# A minibinder against 4a-hydroxytetrahydrobiopterin dehydratase

The starting design is an 83-residue minibinder that lays its second helix, part of its third and a trailing loop against a mostly helical face of 4a-hydroxytetrahydrobiopterin dehydratase from Planctomycetota.

Target sequence: MNAPHAKDLRTKQCVPCEGGVPRYTMPQVVEQLKEFPDWQVVENGSRIYRHWVFHDFCSAFSFIGTVAELAEQEQHHPDFHLTRYRHVRIELYTHAVDGLSENDFILAAKIDAAVLNE

Starting design: MKEEMEELERILSELDDQESYSLMGIMKVKFRVTLELLRLVKIANKEQKRRLKRIYERFKRVGEKAFKAISAGKIFFPVLNFN

Modelled complex:
């Protein structure tokens, strides 16, 4: 399969979707997710998500802040869920295609890198 | 570019010098500094990137100190590309 590696995706920039971007098919999502083992596909192939449990509220909030910084830089904004003060779920999708695009995986790769940078 | 880097260094010195911290005070500075660094790294030459890297490494240390001062756990930062 020709799915790009996560390390390559995290060096790319998200592109504006106004001119159209390809929507991933379910087989393409399944193949791409081999590079993202902590992310899961939901909504019949139209969204991916990952869930974290942090030590405390401040850590969870700072993580959301980091995702917000990346999202604002890339102009691609996920859904954020903070529940039980320290549980964070991030959902990625591309509204313009009502599903997943490369932008979702670019942002997922950057988010994963930030978590690994202890 | 020189003026922007000096401003970032001043902001970090002010944060580092505070006697007490709050979560929202830390996050306001974090958001401001991080977005500026992300922007500047895109347009910096090699020498400027070395200075921006030093600024970012200092920011992470100051942020960690500030989170410790409020008895918080880990503070998270995005990975920036200085190459």
């Amino acid at each position: 399969m020709n799915a790009p590696h996560a390390k390559d995706l995290r060096t790319k920039q998200c592109v504006p979707c106004e001119g159209g971007v390809p929507r991933y098919t379910m087989p393409q999502v399944v193949e791409q997710l081999k590079e993202f083992p902590d992310w899961q596909v939901v909504e019949n192939g139209s969204r991916i998500y990952r869930h974290w449990v942090f030590h405390d509220f401040c850590s969870a909030f700072s993580f959301i802040g980091t995702v917000a910084e990346l999202a604002e830089q890339e102009q691609h904004h996920p859904d954020f869920h903070l529940t039980r003060y320290r549980h964070v779920r991030i959902e990625l999708y591309t509204h313009a295609v009502d599903g997943l695009s490369e932008n979702d995986f670019i942002l997922a790769a950057k988010i994963d890198a930030a978590v690994l940078n202890e | 570019m020189k003026e922007e880097m000096e401003e970032l260094e001043r902001i970090l010195s002010e944060l580092d010098d505070q006697e007490s911290y709050s979560l929202m005070g830390i996050m306001k500075v974090k958001f401001r500094v991080t977005l500026e660094l992300l922007r500047l790294v895109k347009i910096a030459n090699k020498e400027q990137k070395r200075r921006l890297k030093r600024i970012y490494e200092r920011f992470k240390r100051v942020g960690e100190k500030a989170f410790k001062a409020i008895s918080a756990g880990k503070i998270f930062f995005p990975v920036l590309n200085f190459n």

At one end of the binder's helix 2, Leu23, Met24 and Met27 gather around target Phe61. Farther along, binder Lys30, Phe31, Thr34 and Leu35 surround target Glu69. The binder's loop runs alongside, placing Phe76 against target Phe54 and Phe63. All structures and outcomes here are computed, not measured, with each effect judged by comparing how the predicted interfaces score.

## Trial 1

Problem: In the binder's loop, Phe77 only grazes target Thr66 and Ala114, while Pro78 rests on target Thr66 and Leu70. What does F77I+P78D do?

Solution: The variant scores far below the starting design and has no reliable pose. Aspartate probably suits the nonpolar Leu70 less well than proline does and may loosen the loop, though neither change is tested alone.

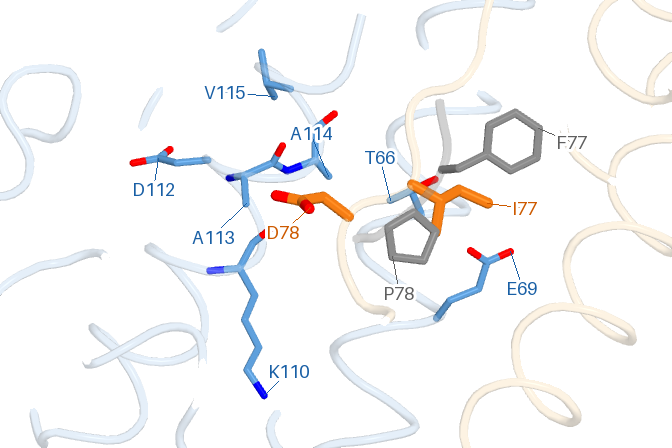
F77I+P78D overlaid on the earlier pose near target Thr66 and Ala114, with old side chains gray, new ones orange and target residues blue. The close-ups each come from a single predicted structure, whose polar contacts are dashed; a bond that most other predictions lack is treated as absent in the text.

## Trial 2

Problem: Binder Thr34, in helix 2, lies against target Glu69. How does T34K, which offers that glutamate a positive charge, fare?

Solution: It gives a much poorer predicted binder, whose placement is uncertain. Opposite charges attract, but a long lysine may not fit where the helices come close, and binder Lys30 already pairs with this glutamate.

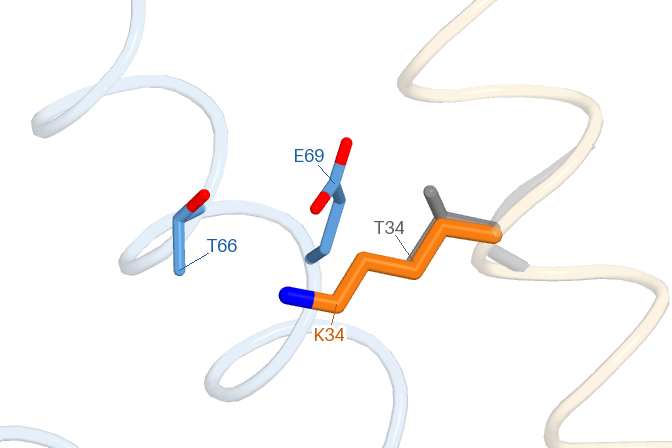
T34K overlaid on the earlier pose, beside target Thr66 and Glu69.

## Trial 3

Problem: Binder Leu23 touches target Phe57, Cys58 and Phe61. Binder Lys30 makes a hydrogen bond to target Thr66 and a salt bridge to Glu69, and the loop's Gly73 bonds through its backbone to target Asp56. What follows from L23F+K30N+G73D?

Solution: The design scores far below the running best, with no dependable contacts to inspect. Added bulk, a lost charge or a less flexible loop could each be responsible.

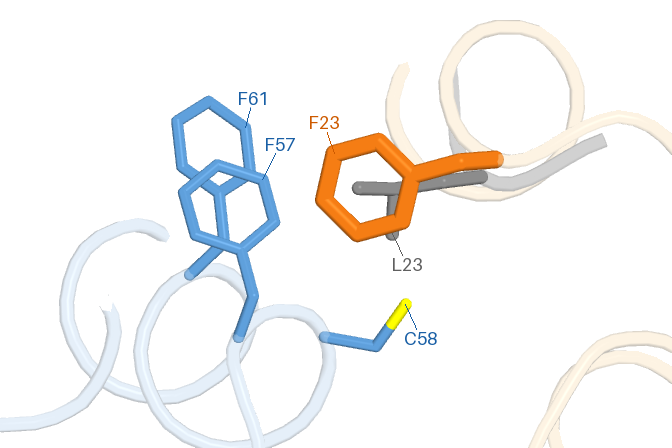
L23F overlaid on the earlier pose, among target Phe57, Cys58 and Phe61.

## Trial 4

Problem: What happens with K30N alone, at the helix 2 position that links to target Thr66 and Glu69?

Solution: This single change is enough to make a far poorer predicted binder, without a convincing pose. Asparagine can form hydrogen bonds, but it is short and neutral, which suggests that lysine's reach, its charge or both matter here.

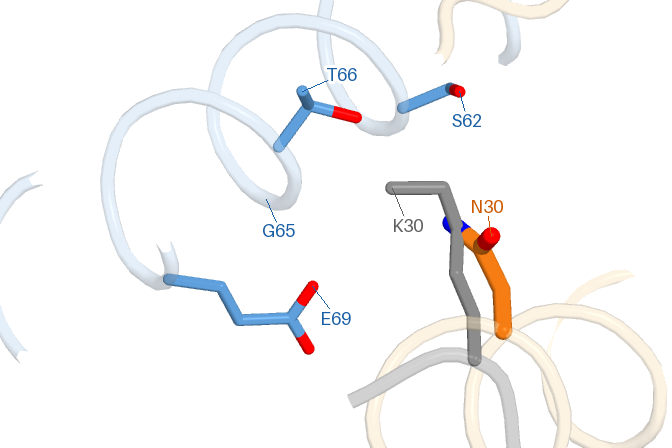
K30N with target Ser62, Gly65, Thr66 and Glu69.

## Trial 5

Problem: Binder Phe76 nestles against target Phe54, Ser59 and Phe63, and its backbone bonds to Ser62 and Thr66. How does K30H+F76D, which also replaces the lysine paired with target Glu69, compare?

Solution: It scores well below the running best, a large drop, and cannot be placed with confidence. Burying aspartate among aromatic rings is probably costly, and histidine is a short, mostly neutral substitute for lysine. Either could explain the result.

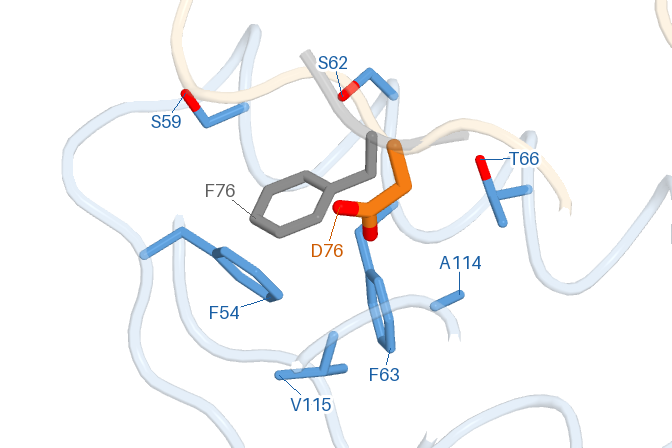
F76D overlaid on the earlier pose, near target Phe54, Ser59 and Phe63.

## Trial 6

Problem: On helix 2, binder Leu23 meets target Phe57, Cys58 and Phe61, and binder Leu38 meets target Gln73. The loop's Ile75 just brushes target Ser62. Where does L23Q+L38A+I75L land?

Solution: It is a much poorer predicted binder, and no clear pose emerges. Making one leucine polar and trimming the other may loosen both ends of the helix's contact, although the loop change cannot be excluded.

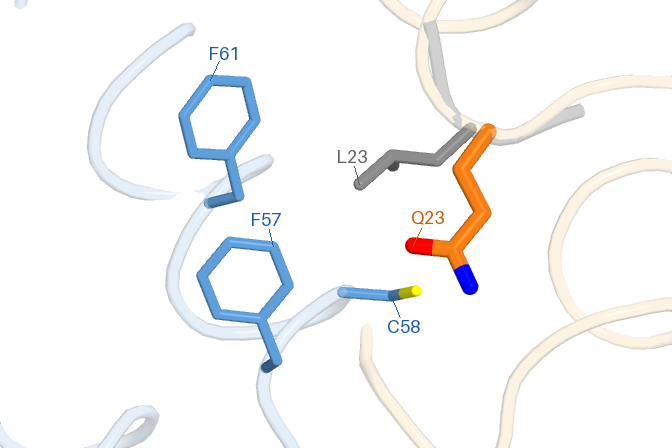
L23Q overlaid on the earlier pose, facing target Phe57, Cys58 and Phe61.

## Trial 7

Problem: In the binder's loop, Lys74 makes a backbone hydrogen bond to target Ser59, Phe76 sits by target Phe54 and Phe63, and Pro78 covers target Thr66 and Leu70. What comes of K74H+F76H+P78H?

Solution: The variant scores far below the running best, and its position is unreliable. Histidine has a ring, but it is probably too polar to replace the nonpolar ones here. The individual effects remain unknown.

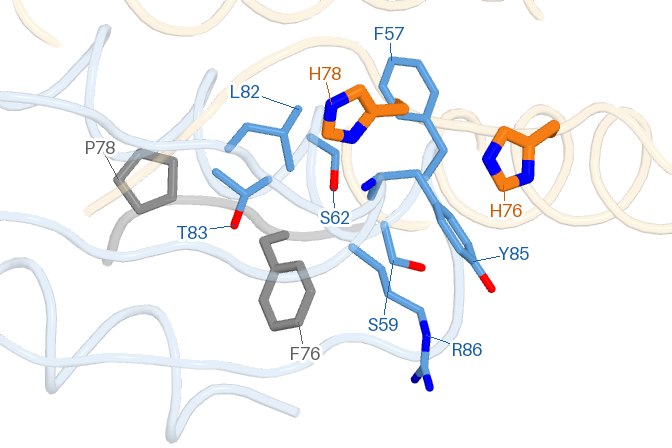
F76H+P78H overlaid on the earlier pose, with target Phe57, Ser59 and Ser62.

## Trial 8

Problem: Binder Thr34 leans on target Glu69, while Lys42, later in helix 2, scarcely reaches target Gln13 and Gln73. What do the conservative changes T34S+K42R bring?

Solution: The pair scores far above the starting design and becomes the running best. Ser34 keeps the contact with Glu69 and adds a hydrogen bond to it. Arg42 lies against Gln13 and Gln73 and forms a salt bridge with target Glu74, though close to the positive target Lys110. Binder Leu38 gains contact with Glu69, while binder Leu23 loses target Phe61. The new polar bonds plausibly help, but neither change can claim the credit alone.

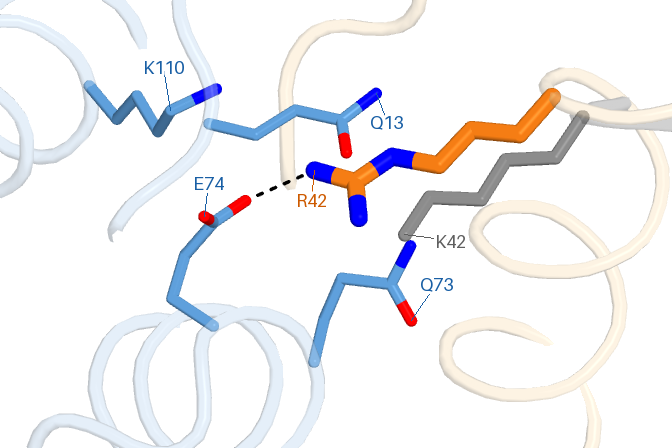
K42R with target Gln13, Gln73, Glu74 and Lys110.

## Trial 9

Problem: With Ser34 and Arg42 carried forward, binder Lys30 still engages target Thr66 and Glu69. What is the effect of K30E?

Solution: A far poorer predicted binder results, with no trustworthy pose. The likely cause is that a salt bridge gives way to two neighbouring negative charges.

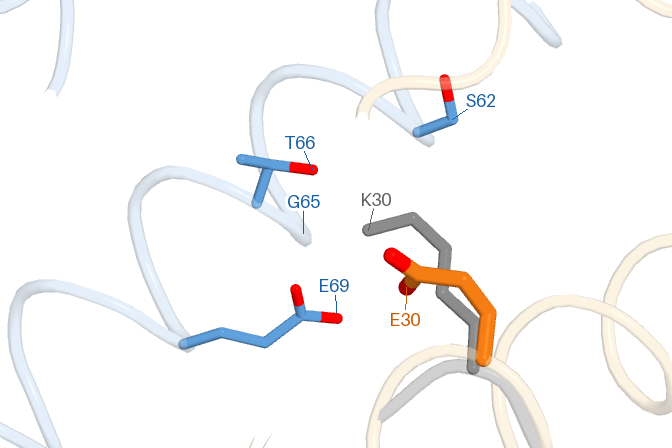
K30E overlaid on the earlier pose, near target Thr66 and Glu69.

## Trial 10

Problem: Binder Arg42 touches target Gln13 and Gln73, pairs with Glu74 and lies near Lys110. How does R42T score?

Solution: It scores above the running best and takes its place. Thr42 only skims Gln13, so both the salt bridge and the nearby like charge are gone. Arginine's attraction may be offset by repulsion in this setting, leaving its extra contacts of little value.

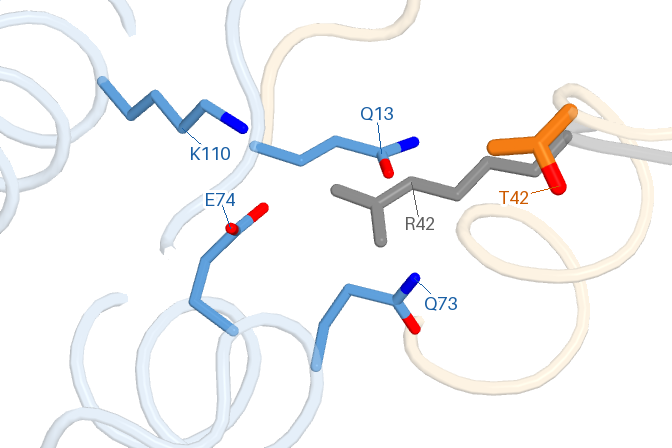
R42T with target Gln13, Gln73, Glu74 and Lys110.

## Trial 11

Problem: The running best now has Thr42 and Ser34, the latter hydrogen-bonded to target Glu69. What does S34F do?

Solution: It makes a much poorer predicted binder. Phe34 lies on target Glu69 and Gln73 without the hydrogen bond. The binder's loop gains contacts, but its Phe31 loses target Ala68 and its Leu35 loses target Glu69 and Glu72. The ring seems to push its neighbours off the target, and size could explain the lysine result here too.

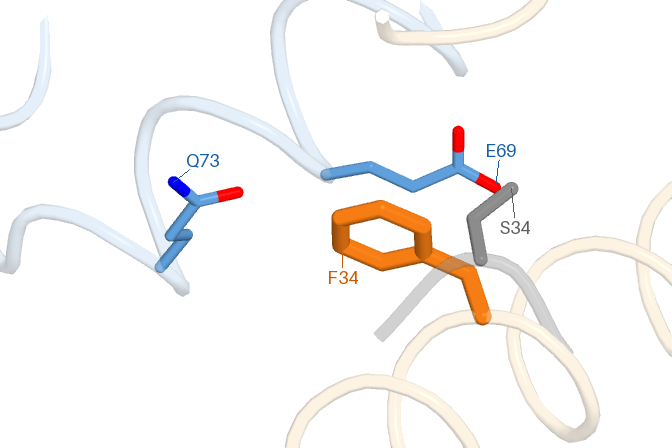
S34F beside target Glu69 and Gln73.

## Trial 12

Problem: Binder Leu35 rests against target Glu69 and Glu72, and Phe67, in binder helix 3, covers target Cys58 and Ser62. How does L35E+F67M fare?

Solution: It scores far below the running best, leaving the pose in doubt. A glutamate facing two others is a likely source of repulsion, though losing the aromatic ring may also contribute.

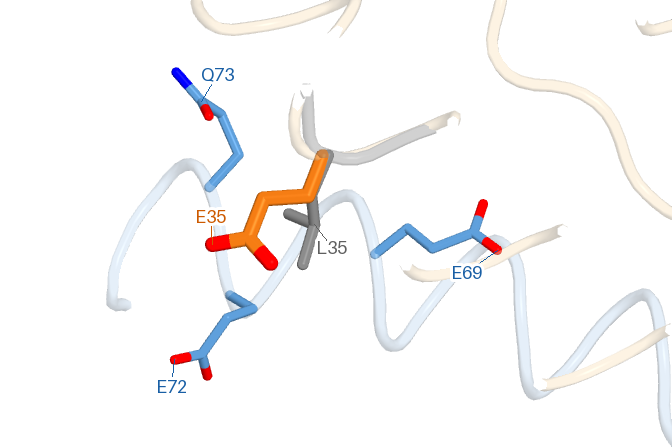
L35E overlaid on the earlier pose, near target Glu69, Glu72 and Gln73.

## Trial 13

Problem: Binder Leu38 now sits among target Glu69, Leu70 and Gln73. What happens when L38F puts a larger nonpolar group there?

Solution: The predicted binder is far poorer and has no settled placement. A rigid, flat ring may not fit the space that branched leucine occupies.

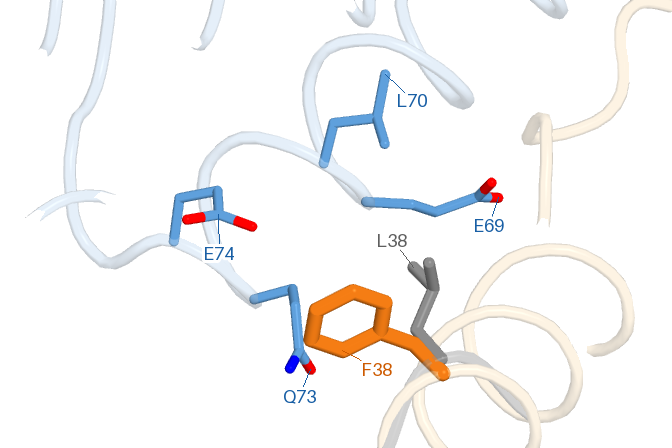
L38F overlaid on the earlier pose, among target Glu69, Leu70 and Gln73.

## Trial 14

Problem: And what of L38R, which replaces the same leucine with a flexible, positive side chain near target Glu69?

Solution: This also scores far below the running best. Arg38 keeps target Gln73, loses Glu69 and Leu70, and approaches the like charge of Lys110. Elsewhere, binder Met24 leaves target Phe61 and binder Phe76 leaves target Ser59. The site appears to prefer a medium-sized, uncharged side chain.

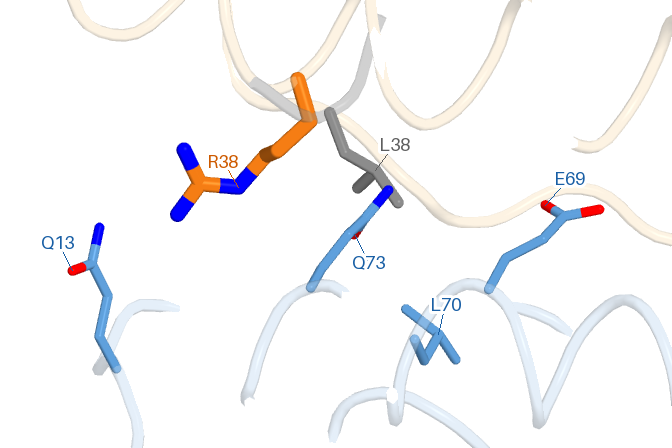
L38R with target Gln13, Glu69, Leu70 and Gln73.

## Trial 15

Problem: Binder Phe31, in helix 2, lies across target Ala68 and Glu69. How does F31M compare?

Solution: It is a much poorer predicted binder, lacking a reliable pose. Methionine may cover this patch less well in this particular design, but there are no dependable contacts to confirm that.

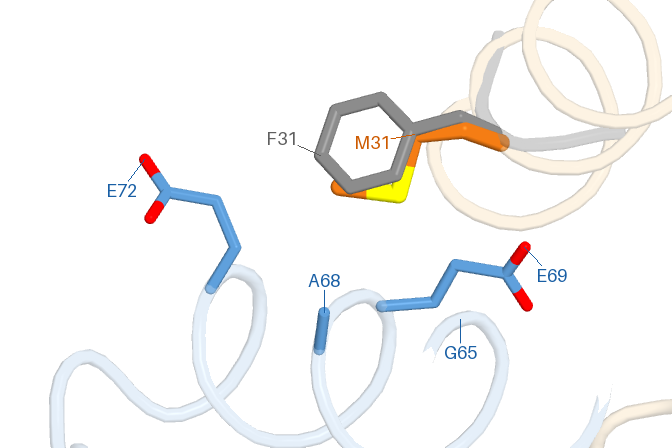
F31M overlaid on the earlier pose, beside target Ala68 and Glu69.

## Trial 16

Problem: Binder Phe31 covers target Ala68 and Glu69, binder Thr42 grazes target Gln13, and the loop's Ser71 lightly touches target Asp56. What does F31M+T42R+S71G give?

Solution: The combination scores above the running best, and all three changes are kept. Met31 touches Glu69, and Gly71 still only brushes Asp56. Arg42 regains target Gln13, Gln73 and the salt bridge to Glu74, again near Lys110. Binder Leu38 adds a backbone hydrogen bond to Gln73, while binder Val79 loses target Glu118.

Methionine alone scores far lower, and arginine ranks below threonine in trial 10, so context seems to matter. Glycine might let the loop relax, but it is never tested alone, and the contacts do not explain the gain.

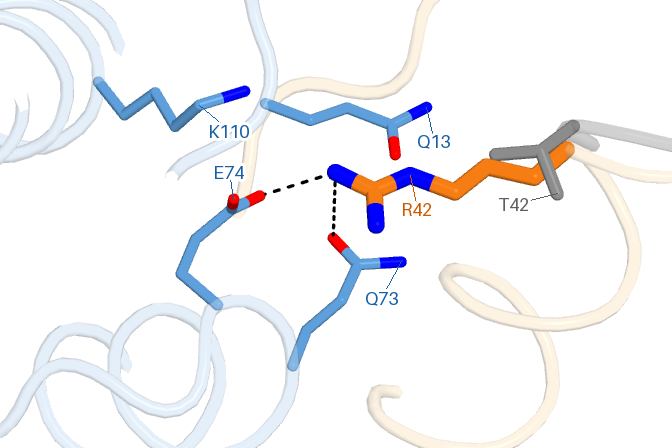
T42R with target Gln13, Gln73, Glu74 and Lys110.

## The overall best design

The design from trial 16 ranks highest. It differs from the start by F31M+T34S+K42R+S71G, scores far above it and has a confidently predicted interface.

Final design: MKEEMEELERILSELDDQESYSLMGIMKVKMRVSLELLRLVRIANKEQKRRLKRIYERFKRVGEKAFKAIGAGKIFFPVLNFN

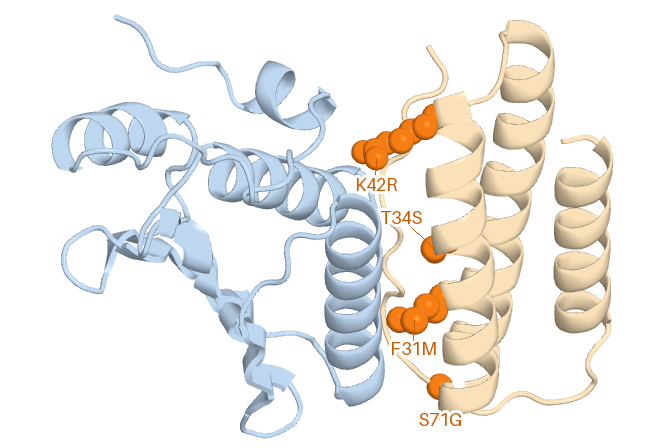
The whole final complex, with the target pale blue, the binder pale orange and side chains that differ from the start as orange spheres.

## What this target wants

The predictions favor a helix built around target Glu69. The clearest preferences on the binder are lysine at 30, reaching target Thr66 and Glu69; a small hydroxyl side chain such as serine at 34; and leucine at 38, against target Gln73. They disfavor asparagine or glutamate at 30, bulk at 34, and phenylalanine or arginine at 38.

They also favor keeping nonpolar contacts: binder Leu23 by target Phe57, Leu35 along target Glu69 and Glu72, Phe67 on target Cys58, Phe76 against target Phe54 and Phe63, and Pro78 on target Leu70. Polar or acidic replacements at 23, 35, 76 and 78 look best avoided, although that evidence comes only from combined changes.

Binder positions 31 and 42 depend on their company. With Ser71 in the binder, the predictions favor Phe31 and Thr42, while the best predicted binder carries Met31, Arg42 and Gly71 together.